# A minibinder for a salmonid OX-2-like glycoprotein

A phenylalanine stands out on this target, its aromatic ring next in the chain to a lysine and an arginine. The target is an OX-2 membrane glycoprotein-like protein from Salmonidae, possibly a single domain of it, and the binder is a 65-residue minibinder. All structures and binding effects here are computed estimates that still await experimental confirmation.

Target sequence: MVRVKSYLTLLLLFLPEGLSQLVRTQQVVTATLGEDAHFSCRLMKPKNVLQVTWQKVTPGATENVATYNKRFGPVVNPPFQRKVEFEDEGLQNYSIVIRGVSRGDESCYKCLFNAYPEGAISGRTCLQINGKI

Starting binder: PPPAFPPFDLKTQRQVERALERLRNDPERDVRIEEDPLPDGRLVYFVQDRYGNRAVLWSPEPDDQ

Predicted starting complex, target first:
Amino acid sequence: MVRVKSYLTLLLLFLPEGLSQLVRTQQVVTATLGEDAHFSCRLMKPKNVLQVTWQKVTPGATENVATYNKRFGPVVNPPFQRKVEFEDEGLQNYSIVIRGVSRGDESCYKCLFNAYPEGAISGRTCLQINGKI
Amino acid sequence: PPPAFPPFDLKTQRQVERALERLRNDPERDVRIEEDPLPDGRLVYFVQDRYGNRAVLWSPEPDDQ
Repeated sequence: MVRVKSYLTLLLLFLPEGLSQLVRTQQVVTATLGEDAHFSCRLMKPKNVLQVTWQKVTPGATENVATYNKRFGPVVNPPFQRKVEFEDEGLQNYSIVIRGVSRGDESCYKCLFNAYPEGAISGRTCLQINGKI
Repeated sequence: PPPAFPPFDLKTQRQVERALERLRNDPERDVRIEEDPLPDGRLVYFVQDRYGNRAVLWSPEPDDQ
């Protein structure tokens, strides 16, 4: 009994259980100009996910790139339809590819799970094009 | 084409209903709206306009007045 209580206390102190550990994604994806860039995003706990969105984040703007939801299925938003394809379609695991990257693609991207009842749960991946810091 | 949907600050069912009314009365977007039940008996609304823009609308709290 005492050992079990001690373990639980230590686990709570040293194992964060916040939203930052609910989404596993790459922190950085590196690609050379013209190469394909692969982005993957996984929700680490089962949740009632209603919609998953990849968003492109630039200073002062956020653009929806691709969305998957329970009712309408997958869509790539029109500005991205020539560049972006789905790799894995699911509400717990959601992956896209940016084909033939160009300098305009260099940005941070956010994977957003909209879950009941928690609301938004997200992770961030930044694309770096080779030879640029 | 119009931009993506703005963020909705939806805390009550009344706010969800007002947002849906505005979307239904937007002929440029020509939205499709489908509904599903949530585990607590409330509805979630999946919205898609004719440009592929999407929103999911539900209130995180019951409308207790």

The binder starts with three strands facing the target. Each design makes one or more swaps in the running best, initially the starting binder, and is compared with it.

## Around the target's Arg71 and Phe72

Design 1. Does Arg32Lys strengthen the binder's hold on the target?

Prediction: No, binding stays roughly where it was. Arg32, on the binder's first strand, rests against the target's Phe72, and lysine does the same. Both offer a long, positively charged side chain, which may make them interchangeable beside this ring. Elsewhere, binder Asp40 stops packing against target Tyr116. The running best is unchanged.

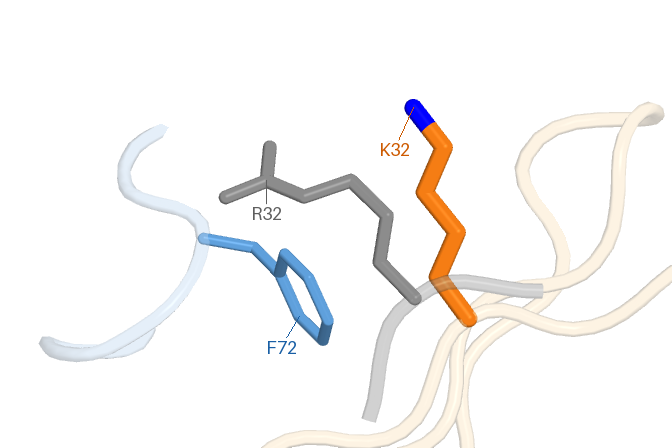
Arg32Lys beside target Phe72, with the old side chain in gray, the new one in orange and target residues in blue. Throughout, dashed lines are the polar contacts of just the one model drawn; the text counts only contacts that most of the models share.

Design 2. Would Glu34Trp be likely to compromise the binder's hold?

Prediction: Yes, the hold probably weakens. Glu34, also on the first strand, lies against the target's Arg71 and Phe72 and forms a salt bridge with Arg71. Tryptophan yields no reliable pose, so its contacts are unknown. Its rigid double ring may be too bulky for a place that a flexible chain fills. The swap is dropped.

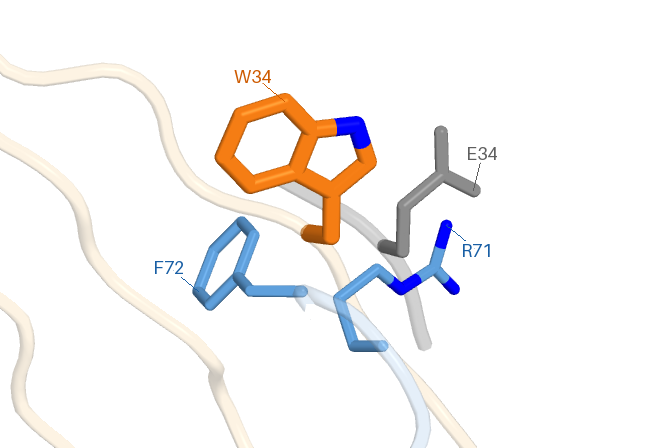
Glu34Trp with target Arg71 and Phe72.

Design 3. Is there any binding benefit from Phe46Met?

Prediction: None, it is expected to be a large liability. From the second strand, binder Phe46 reaches the target's Leu50 and the stretch from Asn69 to Phe72. With methionine, the binder cannot be placed with confidence. A thin, flexible chain presumably cannot replace the broad ring as a surface for these residues to gather around. Phe46 stays.

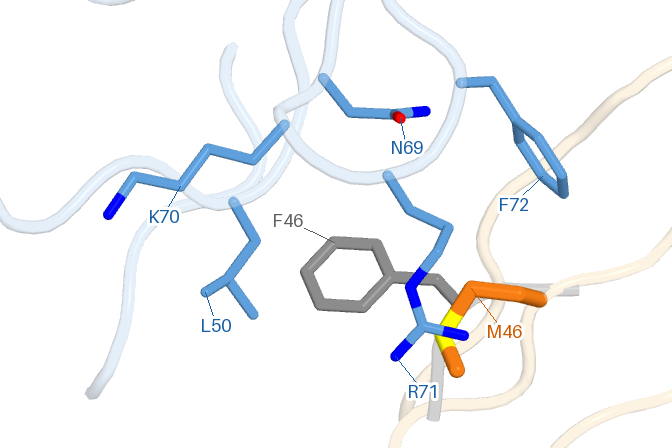
Phe46Met amid target Leu50, Asn69, Lys70, Arg71 and Phe72.

Design 4. Does Val47Arg help or harm binding?

Prediction: It harms binding severely. Binder Val47 only grazes the target's Phe72, and the arginine variant has no dependable pose. So small a contact does not explain the loss. Neighbouring side chains on a strand point in opposite directions, so Val47 may support the binder's own fold, where a long charged group could fit badly. Valine is kept.

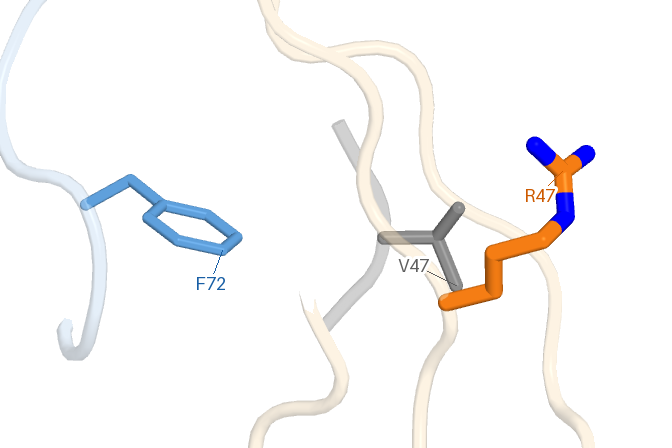
Val47Arg near target Phe72, with the variant laid onto the earlier design's pose.

## The binder's strands and flanking loops

Design 5. Does Arg54Asp tighten the binder's grip?

Prediction: Yes, modelled binding strengthens. On the third strand, binder Arg54 lies against the target's Thr67, Phe72 and Val75 and hydrogen-bonds to the backbone of Phe72 and Gly73. Aspartate instead hydrogen-bonds to Thr67 and packs against Thr67 and Asn69. Binder Trp58 also gains a hydrogen bond to target Asn114.

A shorter polar side chain that engages Thr67 seems to suit this spot, and removing a positive charge near the target's Lys70 and Arg71 may contribute. This design becomes the running best.

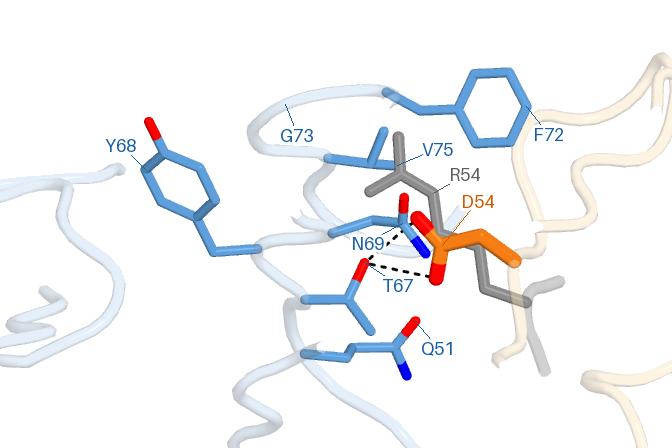
Arg54Asp with target Thr67, Asn69, Phe72, Val75 and nearby residues.

Design 6. Is Glu34Met likely to undermine the hold?

Prediction: Unlikely, the hold probably stays about the same. Methionine gives up the salt bridge to target Arg71 but still lies against Arg71 and Phe72. Elsewhere, binder Leu38 gains packing with target Leu50 and binder Trp58 with target Asn114, while binder Ala4 leaves target Asn64.

The salt bridge therefore looks dispensable. Set beside the tryptophan result, this suggests that a slim, flexible shape matters more than charge. The running best keeps Glu34.

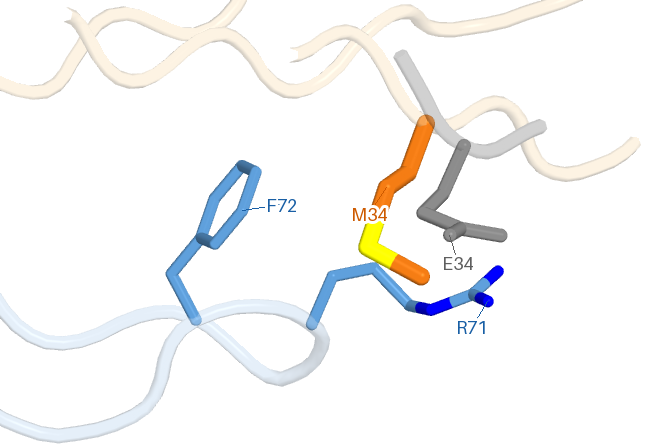
Glu34Met against target Arg71 and Phe72.

Design 7. Does binding gain anything from Pro7Gln?

Prediction: No, it is a major liability in the model. Pro7, in the binder's N-terminal loop, has no lasting contact with the target, and the glutamine variant gives no trustworthy pose. Contacts cannot account for this result. Proline restricts the backbone, and this particular design may depend on that stiffness. The swap is set aside.

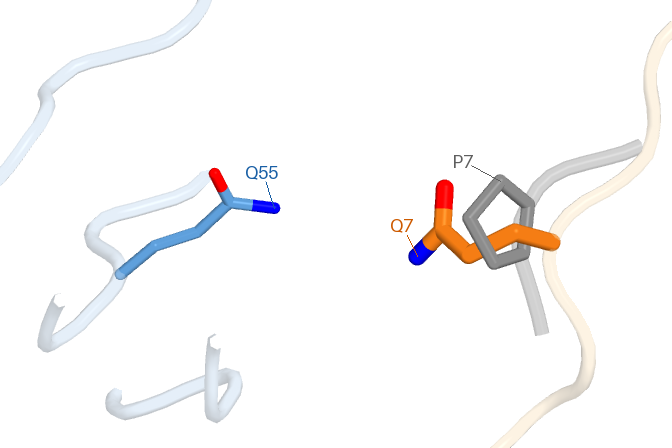
Pro7Gln near target Gln55, with the variant laid onto the earlier design's pose.

Design 8. Put plainly, does Phe46Leu help or harm binding?

Prediction: It harms. In the running best, binder Phe46 touches the target's Leu50, Lys70, Arg71 and Phe72. Leucine keeps Arg71 and Phe72 and picks up Asn69, but loses Leu50 and Lys70. Binder Val44 now meets target Leu50, and binder Ala4 leaves target Asn64.

As with methionine, being hydrophobic is apparently not enough. The ring seems needed to span the distance from Leu50 to Phe72, and it stays.

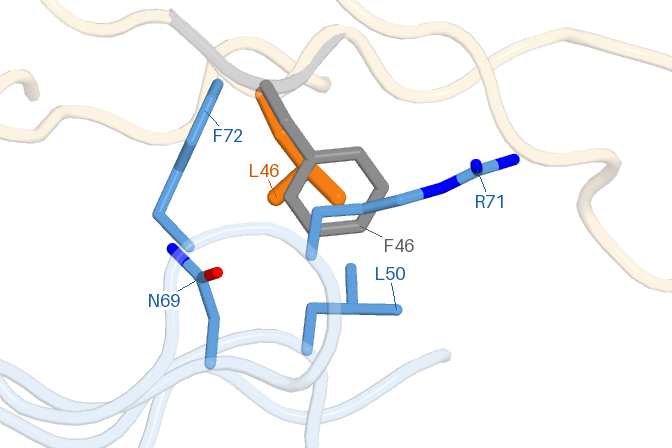
Phe46Leu with target Leu50, Asn69, Arg71 and Phe72, the old binder laid onto the new pose.

Design 9. Do Glu35Lys, Pro39Ser, Asp40Glu and Phe46Ile together strengthen binding?

Prediction: No, computed binding gets much weaker. The pose shifts, and the backbone hydrogen bond from binder position 35 moves from target Arg71 to Tyr116. In the binder's loop, Pro39 and Asp40 both lie against target Tyr116, with Asp40 also hydrogen-bonding to it, whereas Ser39 and Glu40 make no stable contact.

Binder Ile46 touches the target's Leu50 and Tyr116, leaving Lys70, Arg71 and Phe72. The hydrogen bonds from binder Asp54 to target Thr67 and binder Trp58 to target Asn114 also disappear. Losing the ring is a plausible cause, but no single swap can be blamed. None is carried forward.

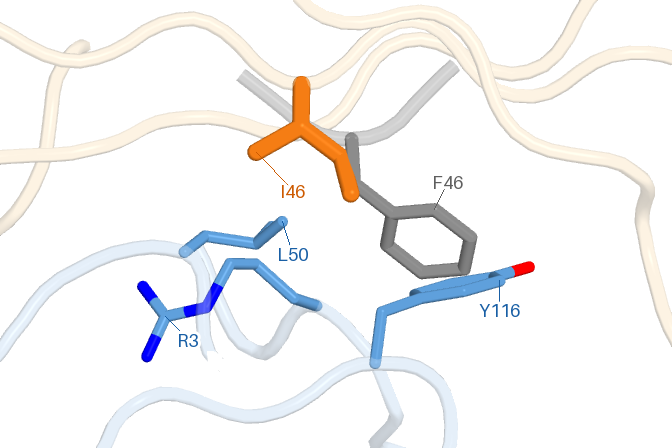
Phe46Ile with target Arg3, Leu50 and Tyr116, the old binder laid onto the new pose.

Design 10. Would Val56Leu put the hold at risk?

Prediction: Yes, it probably weakens the hold greatly. Binder Val56, on the third strand, nestles against the target's Leu50 and Asn114. No convincing pose emerges with leucine. Valine is compact and favors strands, and the longer leucine may crowd a snug space. Val56 remains.

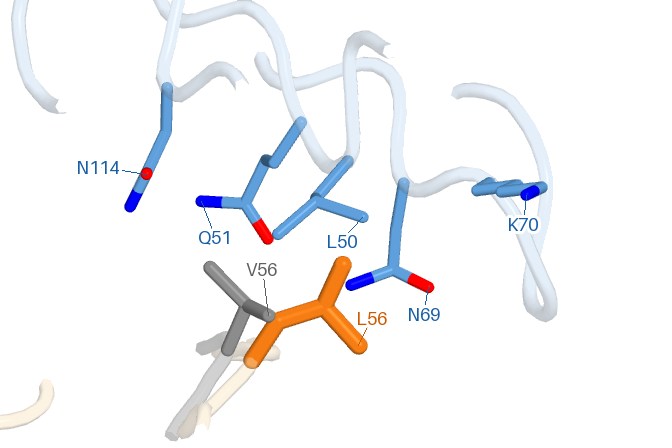
Val56Leu among target Leu50, Gln51 and Asn114, with the variant laid onto the earlier design's pose.

## The binder's N-terminal loop and the sheet

Design 11. Is there a binding benefit from Ala4Ser?

Prediction: Yes, a benefit is expected. Binder Ala4 sits against the target's Asn64. Serine preserves that contact and adds a hydrogen bond to the Asn64 backbone. Its hydroxyl adds little bulk and plausibly helps tether the loop to this target strand. The design becomes the running best, carrying Ser4 and Asp54.

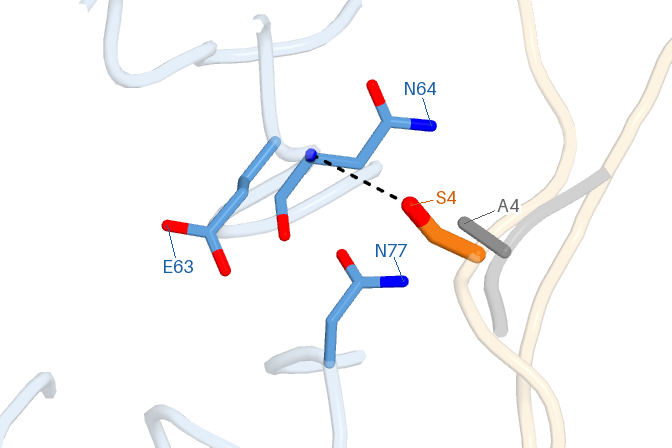
Ala4Ser beside target Glu63, Asn64 and Asn77.

Design 12. With Ser4 in place, does Pro7Gln help or harm binding?

Prediction: It harms, again by a wide margin. Binder Pro7 still makes no steady target contact, and the glutamine variant again cannot be positioned reliably. The nearby serine does not make the swap tolerable, and the contacts offer no explanation. The running best retains proline.

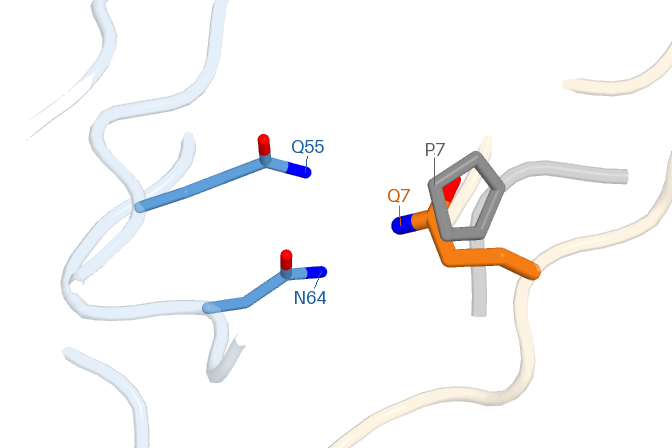
Pro7Gln near target Gln55 and Asn64, with the variant laid onto the earlier design's pose.

Design 13. Do Ser4Leu, Val44Ile, Ala55Thr and Val56Ile improve the binder's grip?

Prediction: No, modelled binding is far weaker. Binder Leu4 only brushes target Asn64, without serine's hydrogen bond. Binder Ile44 meets target Leu50 more fully than valine does. Binder Thr55 skims target Gln51 and loses alanine's backbone hydrogen bond to Asn69, while binder Ile56 keeps the target's Leu50 and Gln51 but loses Asn114.

Binder Phe46, Asp54 and Trp58 also lose contacts, with target Leu50, Asn69 and Asn114 respectively. Every swap adds bulk, so together they may stop the sheet from seating closely, though their separate effects are unknown. All are discarded.

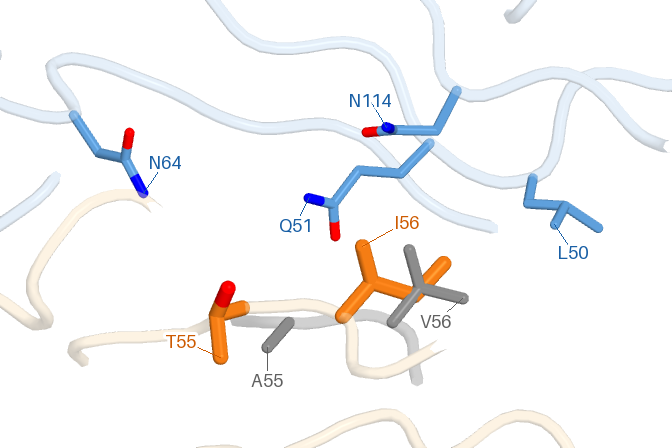
Val56Ile and Ala55Thr with target Leu50, Gln51, Asn64 and Asn114.

Design 14. Would Pro7Val, Glu34Asp, Leu38Ile and Asp54Val be likely to compromise the hold?

Prediction: Yes, probably by a great deal. Binder Val7 finds target Thr62, and binder Ile38 keeps leucine's contact with target Tyr116. The shorter binder Asp34 still touches target Arg71 but loses the salt bridge and the reach to Phe72. Binder Val54 lies against the target's Phe72 and Val75, and its side chain cannot replace aspartate's hydrogen bond to Thr67.

Elsewhere, binder Asp36 gains a salt bridge to target Lys70 and binder Val44 packs against target Leu50. However, binder Ser4 stops packing against target Asn64, and binder Phe46 leaves target Leu50 and Lys70. The lost polar anchor may matter, but the swaps cannot be separated. The running best stands.

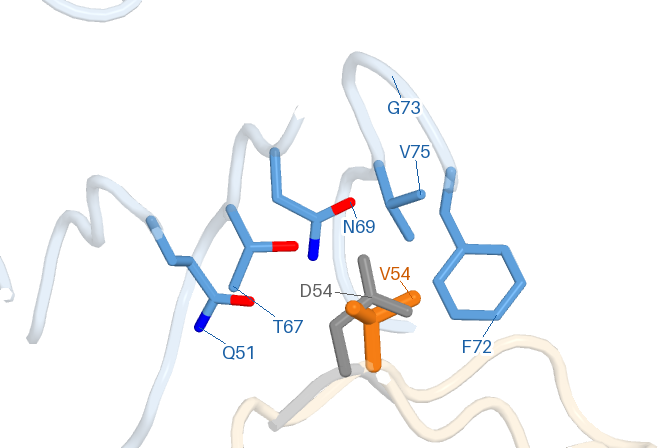
Asp54Val with target Thr67, Asn69, Phe72, Val75 and nearby residues.

## Across the target's Thr67, Asn114 and Tyr116

Design 15. Is anything gained in binding from Pro7Gln, Glu34Met, Val44Ala and Asp54Gln together?

Prediction: Yes, there is a computed benefit. Where proline has no steady partner, binder Gln7 lies against target Leu112 and hydrogen-bonds to Asn114, while binder Trp58 loses its own bond to that asparagine. Binder Met34 keeps the packing with target Arg71 and Phe72 without the salt bridge. Binder Ala44, like valine, only grazes target Leu50.

Binder Gln54 reaches farther than aspartate, hydrogen-bonding to the backbone of the target's Thr67 and Gly73 and packing against Thr67, Asn69 and Val75. An amide can both donate and accept hydrogen bonds, which may suit this site.

No single swap earns the credit. Pro7Gln alone is predicted to be very harmful, so its effect seems to depend on the accompanying changes. All four enter the new running best.

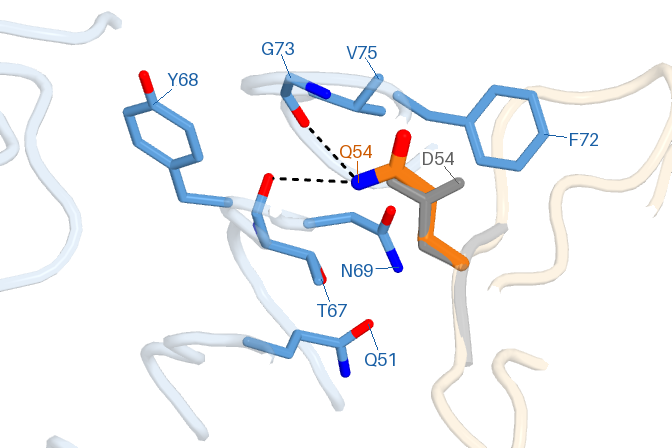
Asp54Gln with target Thr67, Asn69, Gly73, Val75 and nearby residues.

Design 16. Does Gln54Arg help binding or harm it?

Prediction: It harms binding badly. Binder Arg54 keeps the target's Asn69 and Val75, adds Phe72, and hydrogen-bonds to the backbone from Phe72 to Pro74, but abandons Thr67. Binder Ser4 loses its hydrogen bond to target Asn64, and binder Ala55 its backbone bond to target Asn69.

Aspartate and glutamine both hydrogen-bond to target Thr67, whereas arginine and valine do not. That anchor may matter more than extra bonds farther along. Gln54 is retained.

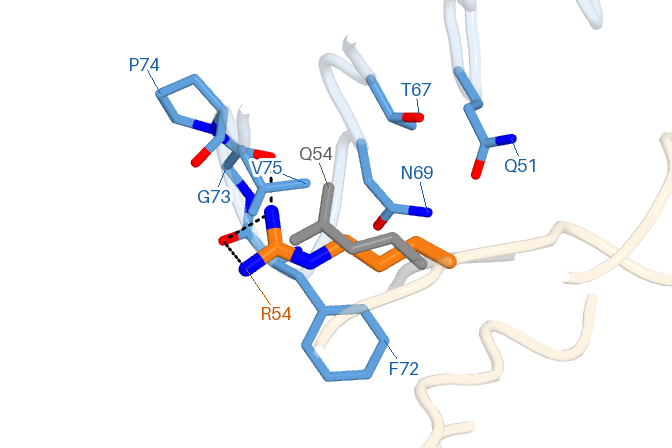
Gln54Arg with target Thr67, Asn69, Phe72, Gly73, Pro74 and Val75.

Design 17. Does Leu38Ile strengthen the hold?

Prediction: No, expected binding hardly moves. On the binder's first strand, either side chain offers a similar hydrophobic surface to target Tyr116. Binder Gln54 gains a hydrogen bond to the backbone of target Asn69, and binder Trp58 regains its bond to target Asn114.

In exchange, binder Ser4 and Gln7 lose their hydrogen bonds to target Asn64 and Asn114, and binder Asp40 stops packing against target Tyr116. These changes may roughly cancel, and Leu38 stays.

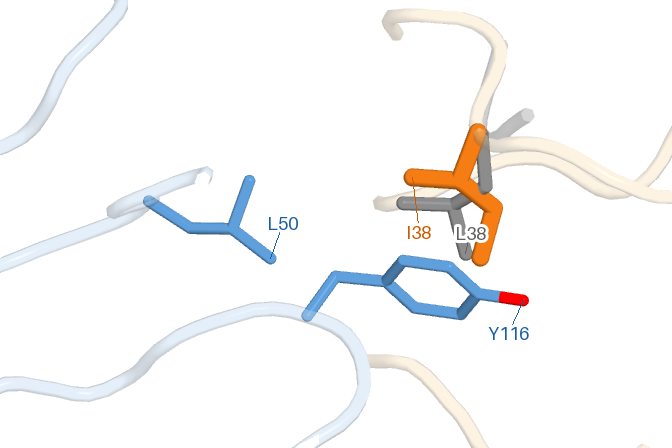
Leu38Ile with target Leu50 and Tyr116.

## The whole interface

The best overall is design 15, which carries Ala4Ser, Pro7Gln, Glu34Met, Val44Ala and Arg54Gln relative to the start. It is predicted to bind far better than the starting binder, and its interface is modelled with confidence.

Final binder: PPPSFPQFDLKTQRQVERALERLRNDPERDVRIMEDPLPDGRLAYFVQDRYGNQAVLWSPEPDDQ

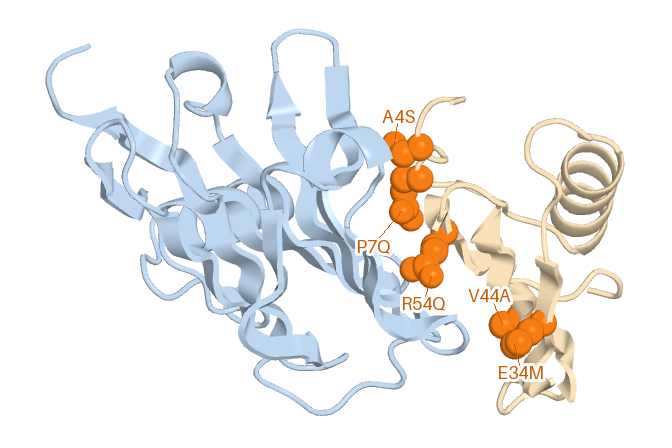
The final complex, with the target in pale blue, the binder in pale orange and side chains that differ from the start as orange spheres.

At the centre, the predictions favor an aromatic ring at binder position 46, spanning the target's Leu50 and Asn69 to Phe72. Beside it, they favor a compact valine at 56 and a medium-length polar side chain at 54, glutamine or aspartate, that hydrogen-bonds to target Thr67.

Around the target's Arg71 and Phe72, the predictions accept slim, flexible side chains: arginine or lysine at binder position 32, and glutamate or methionine at 34. Binder Asp36 supplies a salt bridge to that arginine. Target Tyr116 is met by leucine or isoleucine at binder position 38, along with Pro39, Asp40 and Trp58, whose individual importance is untested.

In the binder's N-terminal loop, the predictions favor a small hydrogen-bonding serine at position 4 against target Asn64. They support glutamine at 7, facing target Leu112 and Asn114, only in the company of Met34, Ala44 and Gln54. They argue against aliphatic replacements for binder Phe46, tryptophan at 34, arginine at 47 or 54, leucine at 56, and replacing Pro7 with glutamine on its own.